# Substitutions in a minibinder against a DUF3581 domain-containing protein

The binder covered a surface of the DUF3581 domain-containing protein made up of several loops, neighbouring strands and one face of a helix. Nonpolar patches of methionine, proline, valine and leucine lay there among charged arginine and glutamate side chains.

Target sequence: MFLDRFHSVQDGHVVISALQASQFAKEIAGDFNPIHDPDARRFCVPGDLLFAIVLARFGLSENMTFRFRSLLGENVPLKFVETENTIDVCDDAGKVYIEVARSGATTRDEELIETITRAYVAASGKNFPHTLKPLMESNGVMFNPDRPMVMYESMSLALENLDLPSPGLELHNATLEAAGKRGNVLLEYRLTADHKPVGEVTKRLVLSGLRPYCAEAMAGVIEEFYRLKARGADYFNKDNSGDHSNANSAG

Starting binder sequence: MSPDFYLYDDDDGDYVVLNDDVLLVLYRNPDTGRIWEFFFDDSDILDEVSEFLDEYEEERRER

Predicted complex (target, then binder):
């Protein structure tokens, strides 16, 4: 299975090394955030890897909601606490990293799960600037350009059925509701099978530090984002020496 | 500064622990000074954290 090289299992626990998580981030997710570099002081496992592992272990259900609760460091032994309708990804101290709610039928079709996982992870990496910049601009607001803050709150999916040939994911609606300095973002994707809509994927993000939109400030943020992304893309070409690594924001 | 938040501004300046638990991790680009934030544990305190960071960065720029 394509996830086998990105984690290990010891005594019934899933364990993810910094190298495994970094390889997933860079090779699968296109996520070049320095927090996911193997030598980062406060290394963080990408949330998309945890999402992928949950799907691989428990299958894809017709209705699922993932809530990201805590930063996960390297080599934390993870266990999965399952009820009929929930899966909590946690450690032995009881800290919860992801809460999963699910219902409806479940498939364990490995090819389908890999295809859906890759489609979602690719879409997740395109939120900024492609989706979020126009959304902020049209609403006349932006995050703090000196400290861009985008929080990934939750993701859900709702499928009409589990017969999903040639699945695709297309953004069809995006909204921002501003309340003071907080922006609640709702991204609505149509999940397709053979180009026909068969479900919805909904992603909730939070922006903070909202202020009036400034095109020059936003352009500076975007230029720096692409510079960091380009530098991170070369990371493994230099044998992980640690003489580079810059953050890339991932939506 | 809020008494509920602790900020570690270590030698690298790359990481912050804002509470008894890590609430978010920051990367400060040394070339531009821009801070890139990556994760929050809890959206319920987001506004308070944002205000704390704005005040901290304002004071830091004036030092």
């Amino acid at each position: 299975m394509f996830l086998d090289r990105f984690h290990s299992v010891q005594d019934g626990h899933v364990v993810i090394s910094a190298l495994q998580a970094s390889q997933f981030a860079k090779e699968i997710a296109g996520d070049f955030n320095p927090i996911h570099d193997p030598d980062a002081r406060r290394f963080c496992v990408p949330g998309d890897l945890l999402f992928a592992i949950v799907l691989a272990r428990f299958g894809l259900s017709e209705n699922m909601t993932f809530r990201f609760r805590s930063l996960l460091g390297e080599n934390v032994p993870l266990k999965f606490v399952e009820t009929e309708n929930t899966i909590d990804v946690c450690d032995d101290a009881g800290k919860v990293y992801i809460e999963v709610a699910r219902s409806g039928a479940t498939t364990r079709d490995e090819e389908l799960i890999e295809t859906i996982t890759r489609a979602y992870v690719a879409a997740s990496g395109k939120n900024f600037p492609h989706t979020l910049k126009p959304l902020m601009e049209s609403n006349g607001v932006m995050f703090n350009p000196d400290r861009p803050m985008v929080m990934y709150e939750s993701m859900s999916l709702a499928l009409e059925n589990l017969d999903l040939p040639s699945p695709g994911l297309e953004l069809h609606n995006a909204t921002l509701e501003a309340a003071g300095k907080r922006g609640n973002v709702l991204l609505e994707y149509r999940l397709t099978a053979d180009h026909k809509p068969v479900g919805e994927v909904t992603k909730r993000l939070v922006l903070s530090g909202l202020r009036p939109y400034c095109a020059e400030a936003m352009a500076g943020v975007i230029e720096e984002f692409y510079r960091l992304k380009a530098r991170g893309a070369d990371y493994f070409n230099k044998d992980n020496s640690g003489d580079h690594s810059n953050a890339n924001s991932a939506g | 500064m809020s008494p509920d938040f602790y900020l570690y501004d270590d030698d690298d300046g790359d990481y912050v622990v804002l509470n008894d638990d890590v609430l978010l991790v920051l990367y400060r680009n040394p070339d531009t000074g821009r801070i890139w934030e990556f994760f929050f544990d809890d959206s319920d305190i987001l506004d308070e954290v944002s205000e704390f960071l704005d005040e901290y960065e304002e004071e830091r720029r004036e030092r």

The 63-residue binder met this surface mainly through its fourth strand, with further contacts from other strands, loops and its helix. Each round applied substitutions to the best design so far and was judged against it. All structures and outcomes were computed predictions, and none was tested experimentally.

Round 1. Changing serine 43 to proline and serine 50 to aspartate left the modelled interface about as good as before. The binder's loop residue 43 lost its hydrogen bond to target Glu153, while helix residue 50 exchanged a backbone hydrogen bond with target Arg147 for a salt bridge. A loss and a gain may have cancelled, and the starting design was retained.

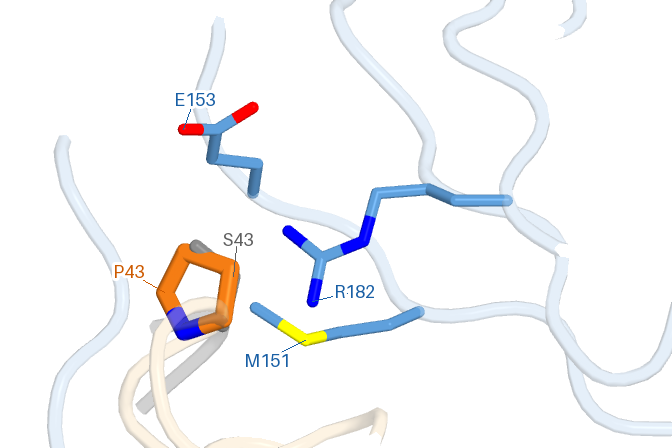
Serine 43 to proline, with the old side chain in gray, the new one in orange and target Met151, Glu153 and Arg182 in blue. Only one of the repeated predictions is pictured each time, with dashes for its possible hydrogen bonds; a bond that most other predictions lack is treated as absent in the text.

Round 2. Changing aspartate 41 to glycine was predicted to strengthen binding. The aspartate had rested against target Ser70, whereas the glycine formed a backbone-to-backbone hydrogen bond with target Arg69. Binder Glu37 and Ser43 also gained hydrogen bonds, to target Pro148 and Arg182 respectively. Glycine's small size and flexibility probably let this loop settle more closely, and it was carried forward.

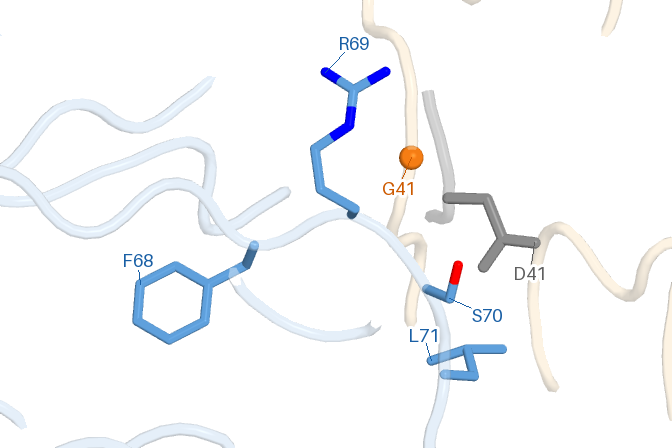
Aspartate 41 to glycine beside target Phe68, Arg69, Ser70 and Leu71.

Round 3. With tyrosine 27 to leucine and tryptophan 36 to leucine, the modelled interface deteriorated sharply. Binder Tyr27, on the third strand, had touched target Pro34. Binder Trp36, on the fourth, had nestled among target Pro148, Val221, Phe225 and Leu228 and hydrogen-bonded to Glu224. The variant could not be placed reliably, so its contacts were unknown, and it was discarded.

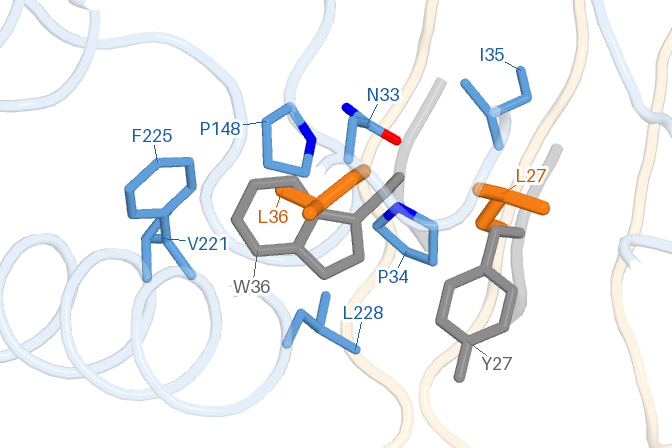
Tyrosine 27 and tryptophan 36 to leucine near target Pro34, Pro148, Val221, Phe225 and Leu228.

Round 4. Substituting aspartate 14 to alanine and tryptophan 36 to threonine was predicted to weaken binding greatly. Binder residue 14, on the second strand, lost its contact with target Arg41, and Thr36 only grazed target Asn33, Glu224 and Leu228. Loss of the large ring was a plausible cause, although this pair did not isolate it. Neither substitution was kept.

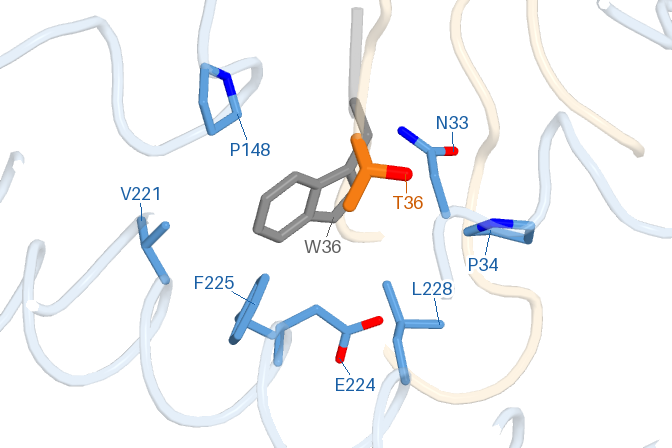
Tryptophan 36 to threonine with target Asn33, Pro148, Glu224 and Leu228.

Round 5. The modelled interface improved with isoleucine 35 to valine and leucine 46 to isoleucine. Binder Val35 preserved the backbone hydrogen bond to target Asp146 and the contact with Arg147. On the binder's helix, Ile46 still met target Met149, Val206 and Ser208 and now also reached Met151 and Arg182. This suggested a better fit for the differently branched side chain, but the two were tested only together. Both were carried forward.

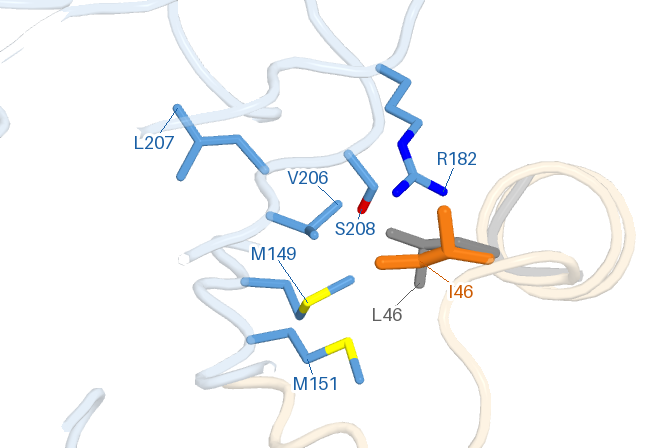
Leucine 46 to isoleucine among target Met149, Met151, Arg182, Val206 and Ser208.

Round 6. Combining tryptophan 36 to methionine with glutamate 37 to tryptophan made the modelled interface deteriorate severely. The pair removed both the ring lying against the target's helix and the carboxylate paired with target Arg147. No dependable binding arrangement emerged, so a tryptophan one position along offered no rescue, and the variant was dropped.

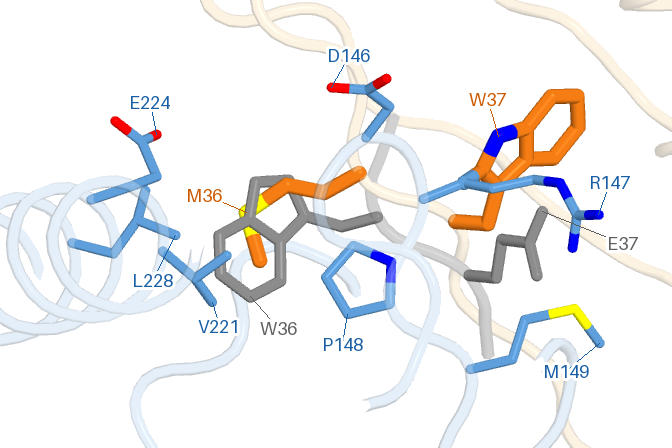
Tryptophan 36 to methionine and glutamate 37 to tryptophan near target Arg147, Pro148, Met149 and Glu224.

Round 7. On its own, tryptophan 36 to threonine was predicted to weaken binding greatly. Binder Thr36 merely brushed target Asn33, and binder Thr32 lost its hydrogen bond to target Glu224. Threonine was probably too small to replace an indole ring, which offers a broad nonpolar face as well as a hydrogen-bond donor. The tryptophan stayed.

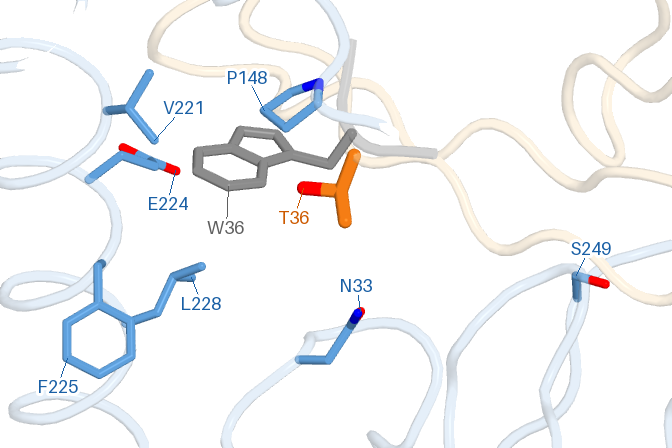
Tryptophan 36 to threonine beside target Pro148, Val221, Glu224, Phe225 and Leu228.

Round 8. After asparagine 29 to arginine, the modelled interface deteriorated markedly. This third-strand binder residue traded its hydrogen bond to target Glu224 for a salt bridge, but its positive charge came close to target Arg227 and Arg231. The binder shifted, and its Glu37 lost the salt bridge to target Arg147. Repulsion and added bulk probably outweighed the new pairing, and asparagine was retained.

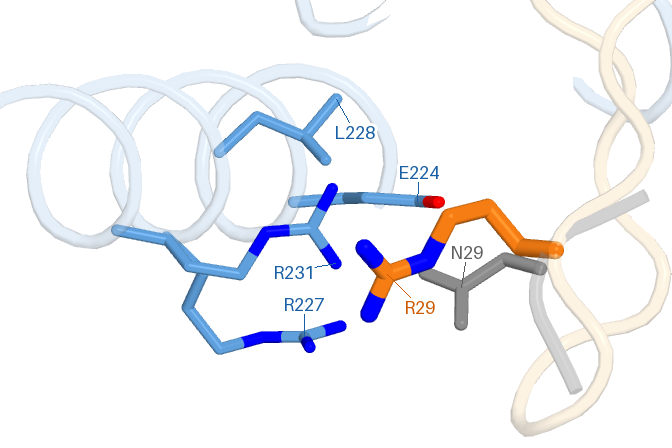
Asparagine 29 to arginine with target Glu224, Arg227, Leu228 and Arg231.

Round 9. Together, tyrosine 27 to isoleucine and phenylalanine 38 to threonine were predicted to weaken binding. Binder Ile27 lay against target Pro34 and Ile35, whereas the tyrosine had only skimmed target Leu228. Binder Thr38, however, gave up most of the phenylalanine's contact with target Asn33 and Ile35. The new packing may not have made up for the missing rings, and neither change was kept.

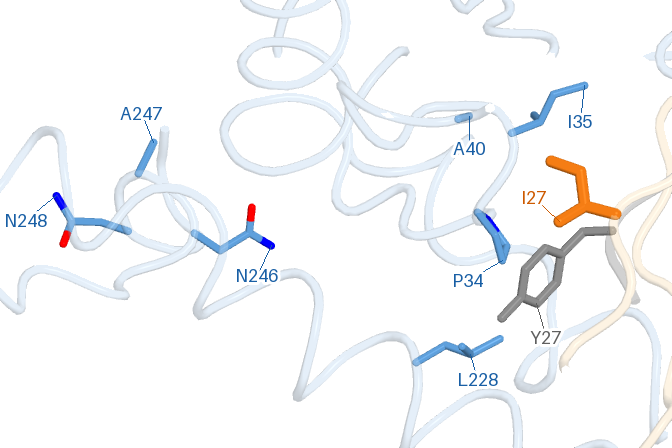
Tyrosine 27 to isoleucine near target Pro34, Ile35 and Leu228.

Round 10. The modelled interface deteriorated on changing glycine 41 to glutamine. The new side chain touched target Arg69 and Ser70, but the backbone hydrogen bond to Arg69 disappeared, as did the salt bridge from binder Glu37 to target Arg147. As with the original aspartate, a side chain here seemed to hinder the loop's fit. Glycine remained.

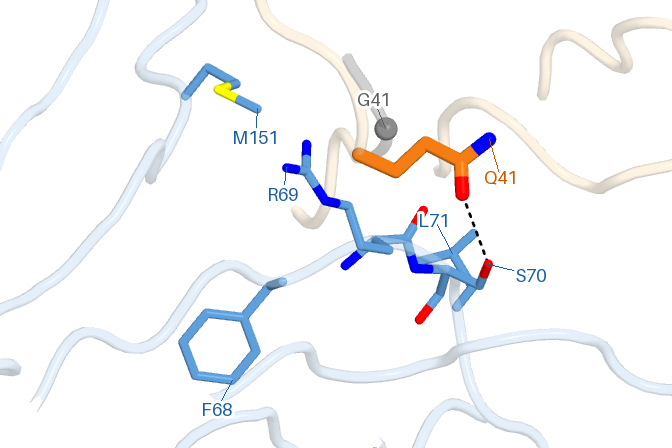
Glycine 41 to glutamine beside target Phe68, Arg69, Ser70 and Leu71.

Round 11. Changing valine 49 to leucine and serine 50 to aspartate was predicted to strengthen binding. Binder residue 49 made no consistent target contact in either form. Binder Ser50 had lightly touched target Arg147, Ser208 and Gly209, whereas Asp50 made a salt bridge and a backbone hydrogen bond with Arg147. Charge pairing was the likelier explanation, though leucine may have helped the helix. Both were carried forward.

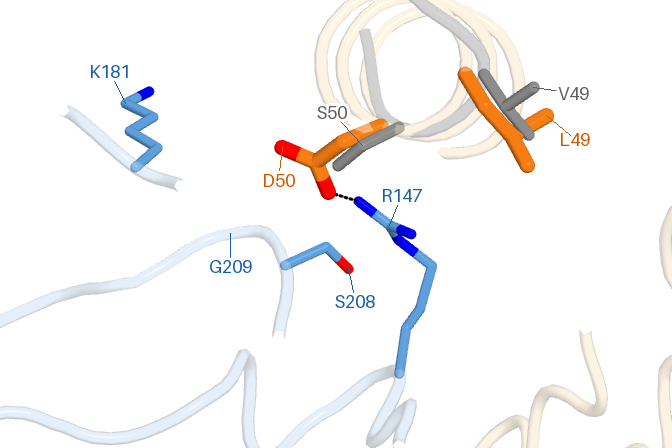
Valine 49 to leucine and serine 50 to aspartate with target Arg147, Lys181, Ser208 and Gly209.

Round 12. With glutamate 37 to leucine and glycine 41 to valine, the modelled interface deteriorated sharply. Binder Leu37 still touched target Arg147 and Met149 but lost the salt bridge to Arg147 and the backbone hydrogen bond to target Pro148. Binder Gly41, by now only loosely in contact, gave way to a valine resting on target Met151. Either change could have been responsible, and both were rejected.

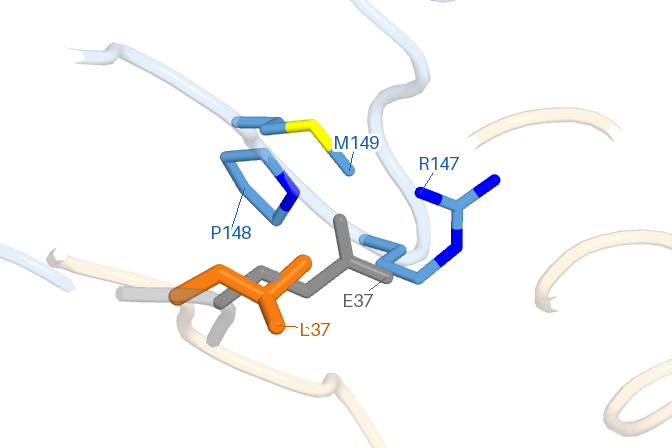
Glutamate 37 to leucine beside target Arg147, Pro148 and Met149.

Round 13. Serine 43 to proline, made alone, was predicted to weaken binding greatly. Proline kept the contact with target Met151 and the backbone hydrogen bond to Arg182, but had no hydroxyl for the side-chain bonds to target Glu153 and Arg182. This supported the idea that Asp50 had offset the proline in round 1, although the surrounding design had since changed. Serine was retained.

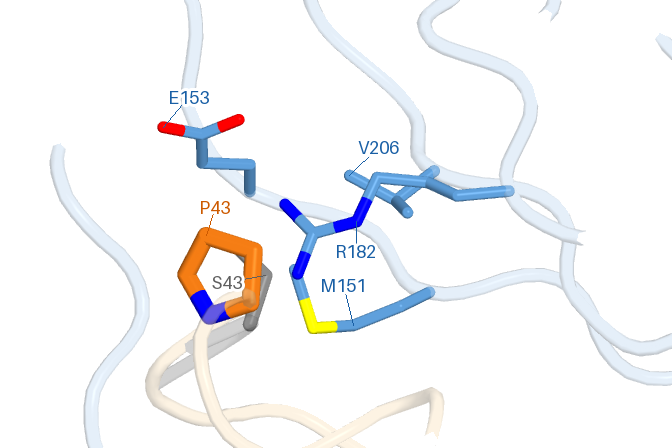
Serine 43 to proline among target Met151, Glu153, Arg182 and Val206.

Round 14. Changing phenylalanine 38 to histidine caused the modelled interface to deteriorate. The histidine still lay against target Ile35, and it hydrogen-bonded to target Asn33 where phenylalanine had packed. Taken with the earlier threonine, this suggested that the patch preferred a nonpolar ring to a polar group. Phenylalanine stayed.

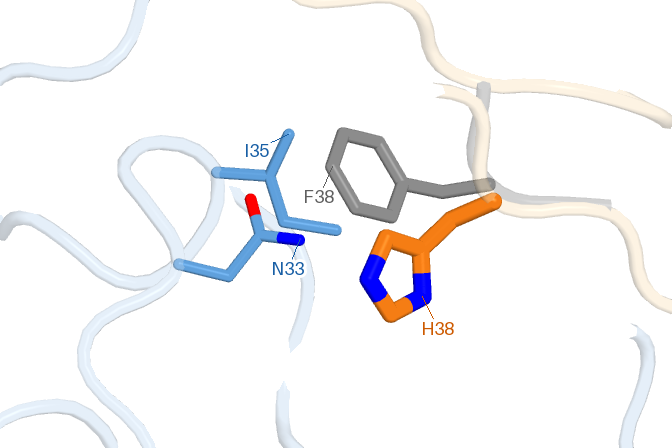
Phenylalanine 38 to histidine beside target Asn33 and Ile35.

Round 15. Phenylalanine 39 to valine was predicted to weaken binding substantially. Both side chains at this fourth-strand position met target Met149 and Met151, so the local contacts did not explain the result. The larger ring may have covered the two methionines more fully, and it was retained.

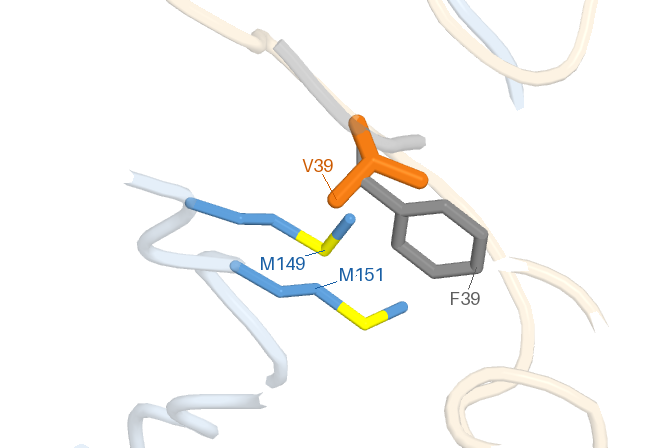
Phenylalanine 39 to valine with target Met149 and Met151.

Round 16. The modelled interface deteriorated after aspartate 11 to tyrosine. Either residue in this binder loop only grazed target Arg41, but nearby binder Asp9, Asp10 and Asp12 lost polar contacts with target Arg41 and Arg42. The same losses had accompanied distant substitutions in rounds 12 to 14, leaving the cause uncertain. The aspartate was kept.

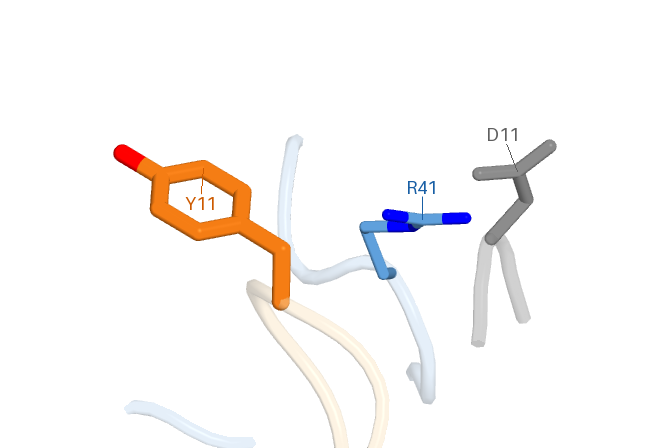
Aspartate 11 to tyrosine near target Arg41, with the old binder superimposed on the new pose.

Round 17. Pairing phenylalanine 39 to valine with serine 43 to proline was predicted to weaken binding greatly. Binder Val39 still touched target Met149 and Met151, while Pro43 again lacked the side-chain hydrogen bonds to target Glu153 and Arg182. Each substitution had been unfavorable alone, and the combination was also discarded.

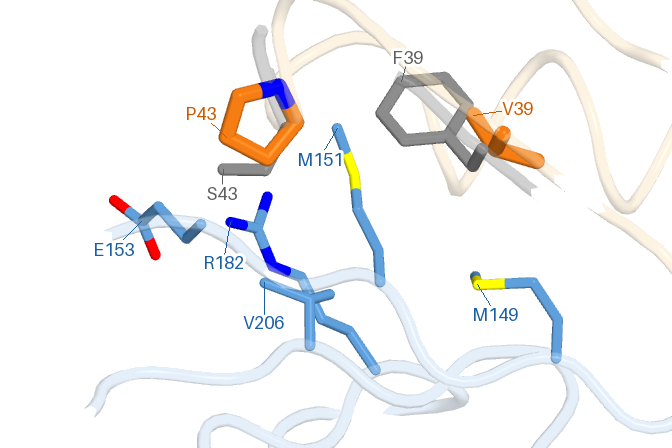
Phenylalanine 39 to valine and serine 43 to proline among target Met149, Met151, Glu153 and Arg182.

The best design overall came from round 11 and was predicted to bind far more strongly than the start, with a confidently modelled interface. It carried isoleucine 35 to valine, aspartate 41 to glycine, leucine 46 to isoleucine, valine 49 to leucine and serine 50 to aspartate.

Final binder sequence: MSPDFYLYDDDDGDYVVLNDDVLLVLYRNPDTGRVWEFFFGDSDIIDELDEFLDEYEEERRER

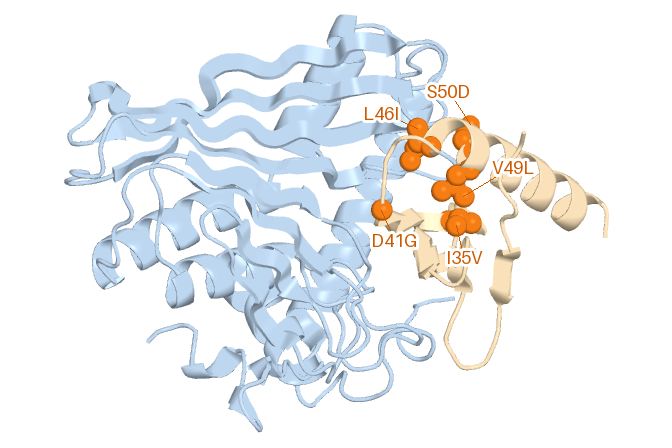
The final complex, with the target in pale blue, the binder in pale orange and side chains that differ from the start as orange spheres.

The predictions favored a binder with large aromatic side chains along its fourth strand: Trp36 between target Pro148 and the helix bearing Glu224, Phe38 against target Asn33 and Ile35, and Phe39 over target Met149 and Met151. Around these, they favored acidic binder residues at 37 and 50 facing target Arg147, a neutral Asn29 bonded to target Glu224, and the Ser43 hydroxyl between target Glu153 and Arg182. Glycine was preferred at binder position 41, and isoleucine suited position 46, although Ile46 and Asp50 each improved the design only as part of a pair.

The predictions disfavored shrinking the aromatic residues or making them polar, restoring a side chain at binder position 41, placing proline at 43, and bringing positive charge near target Arg227 and Arg231. A new hydrogen bond or salt bridge was not enough when it came with lost packing or nearby like charges.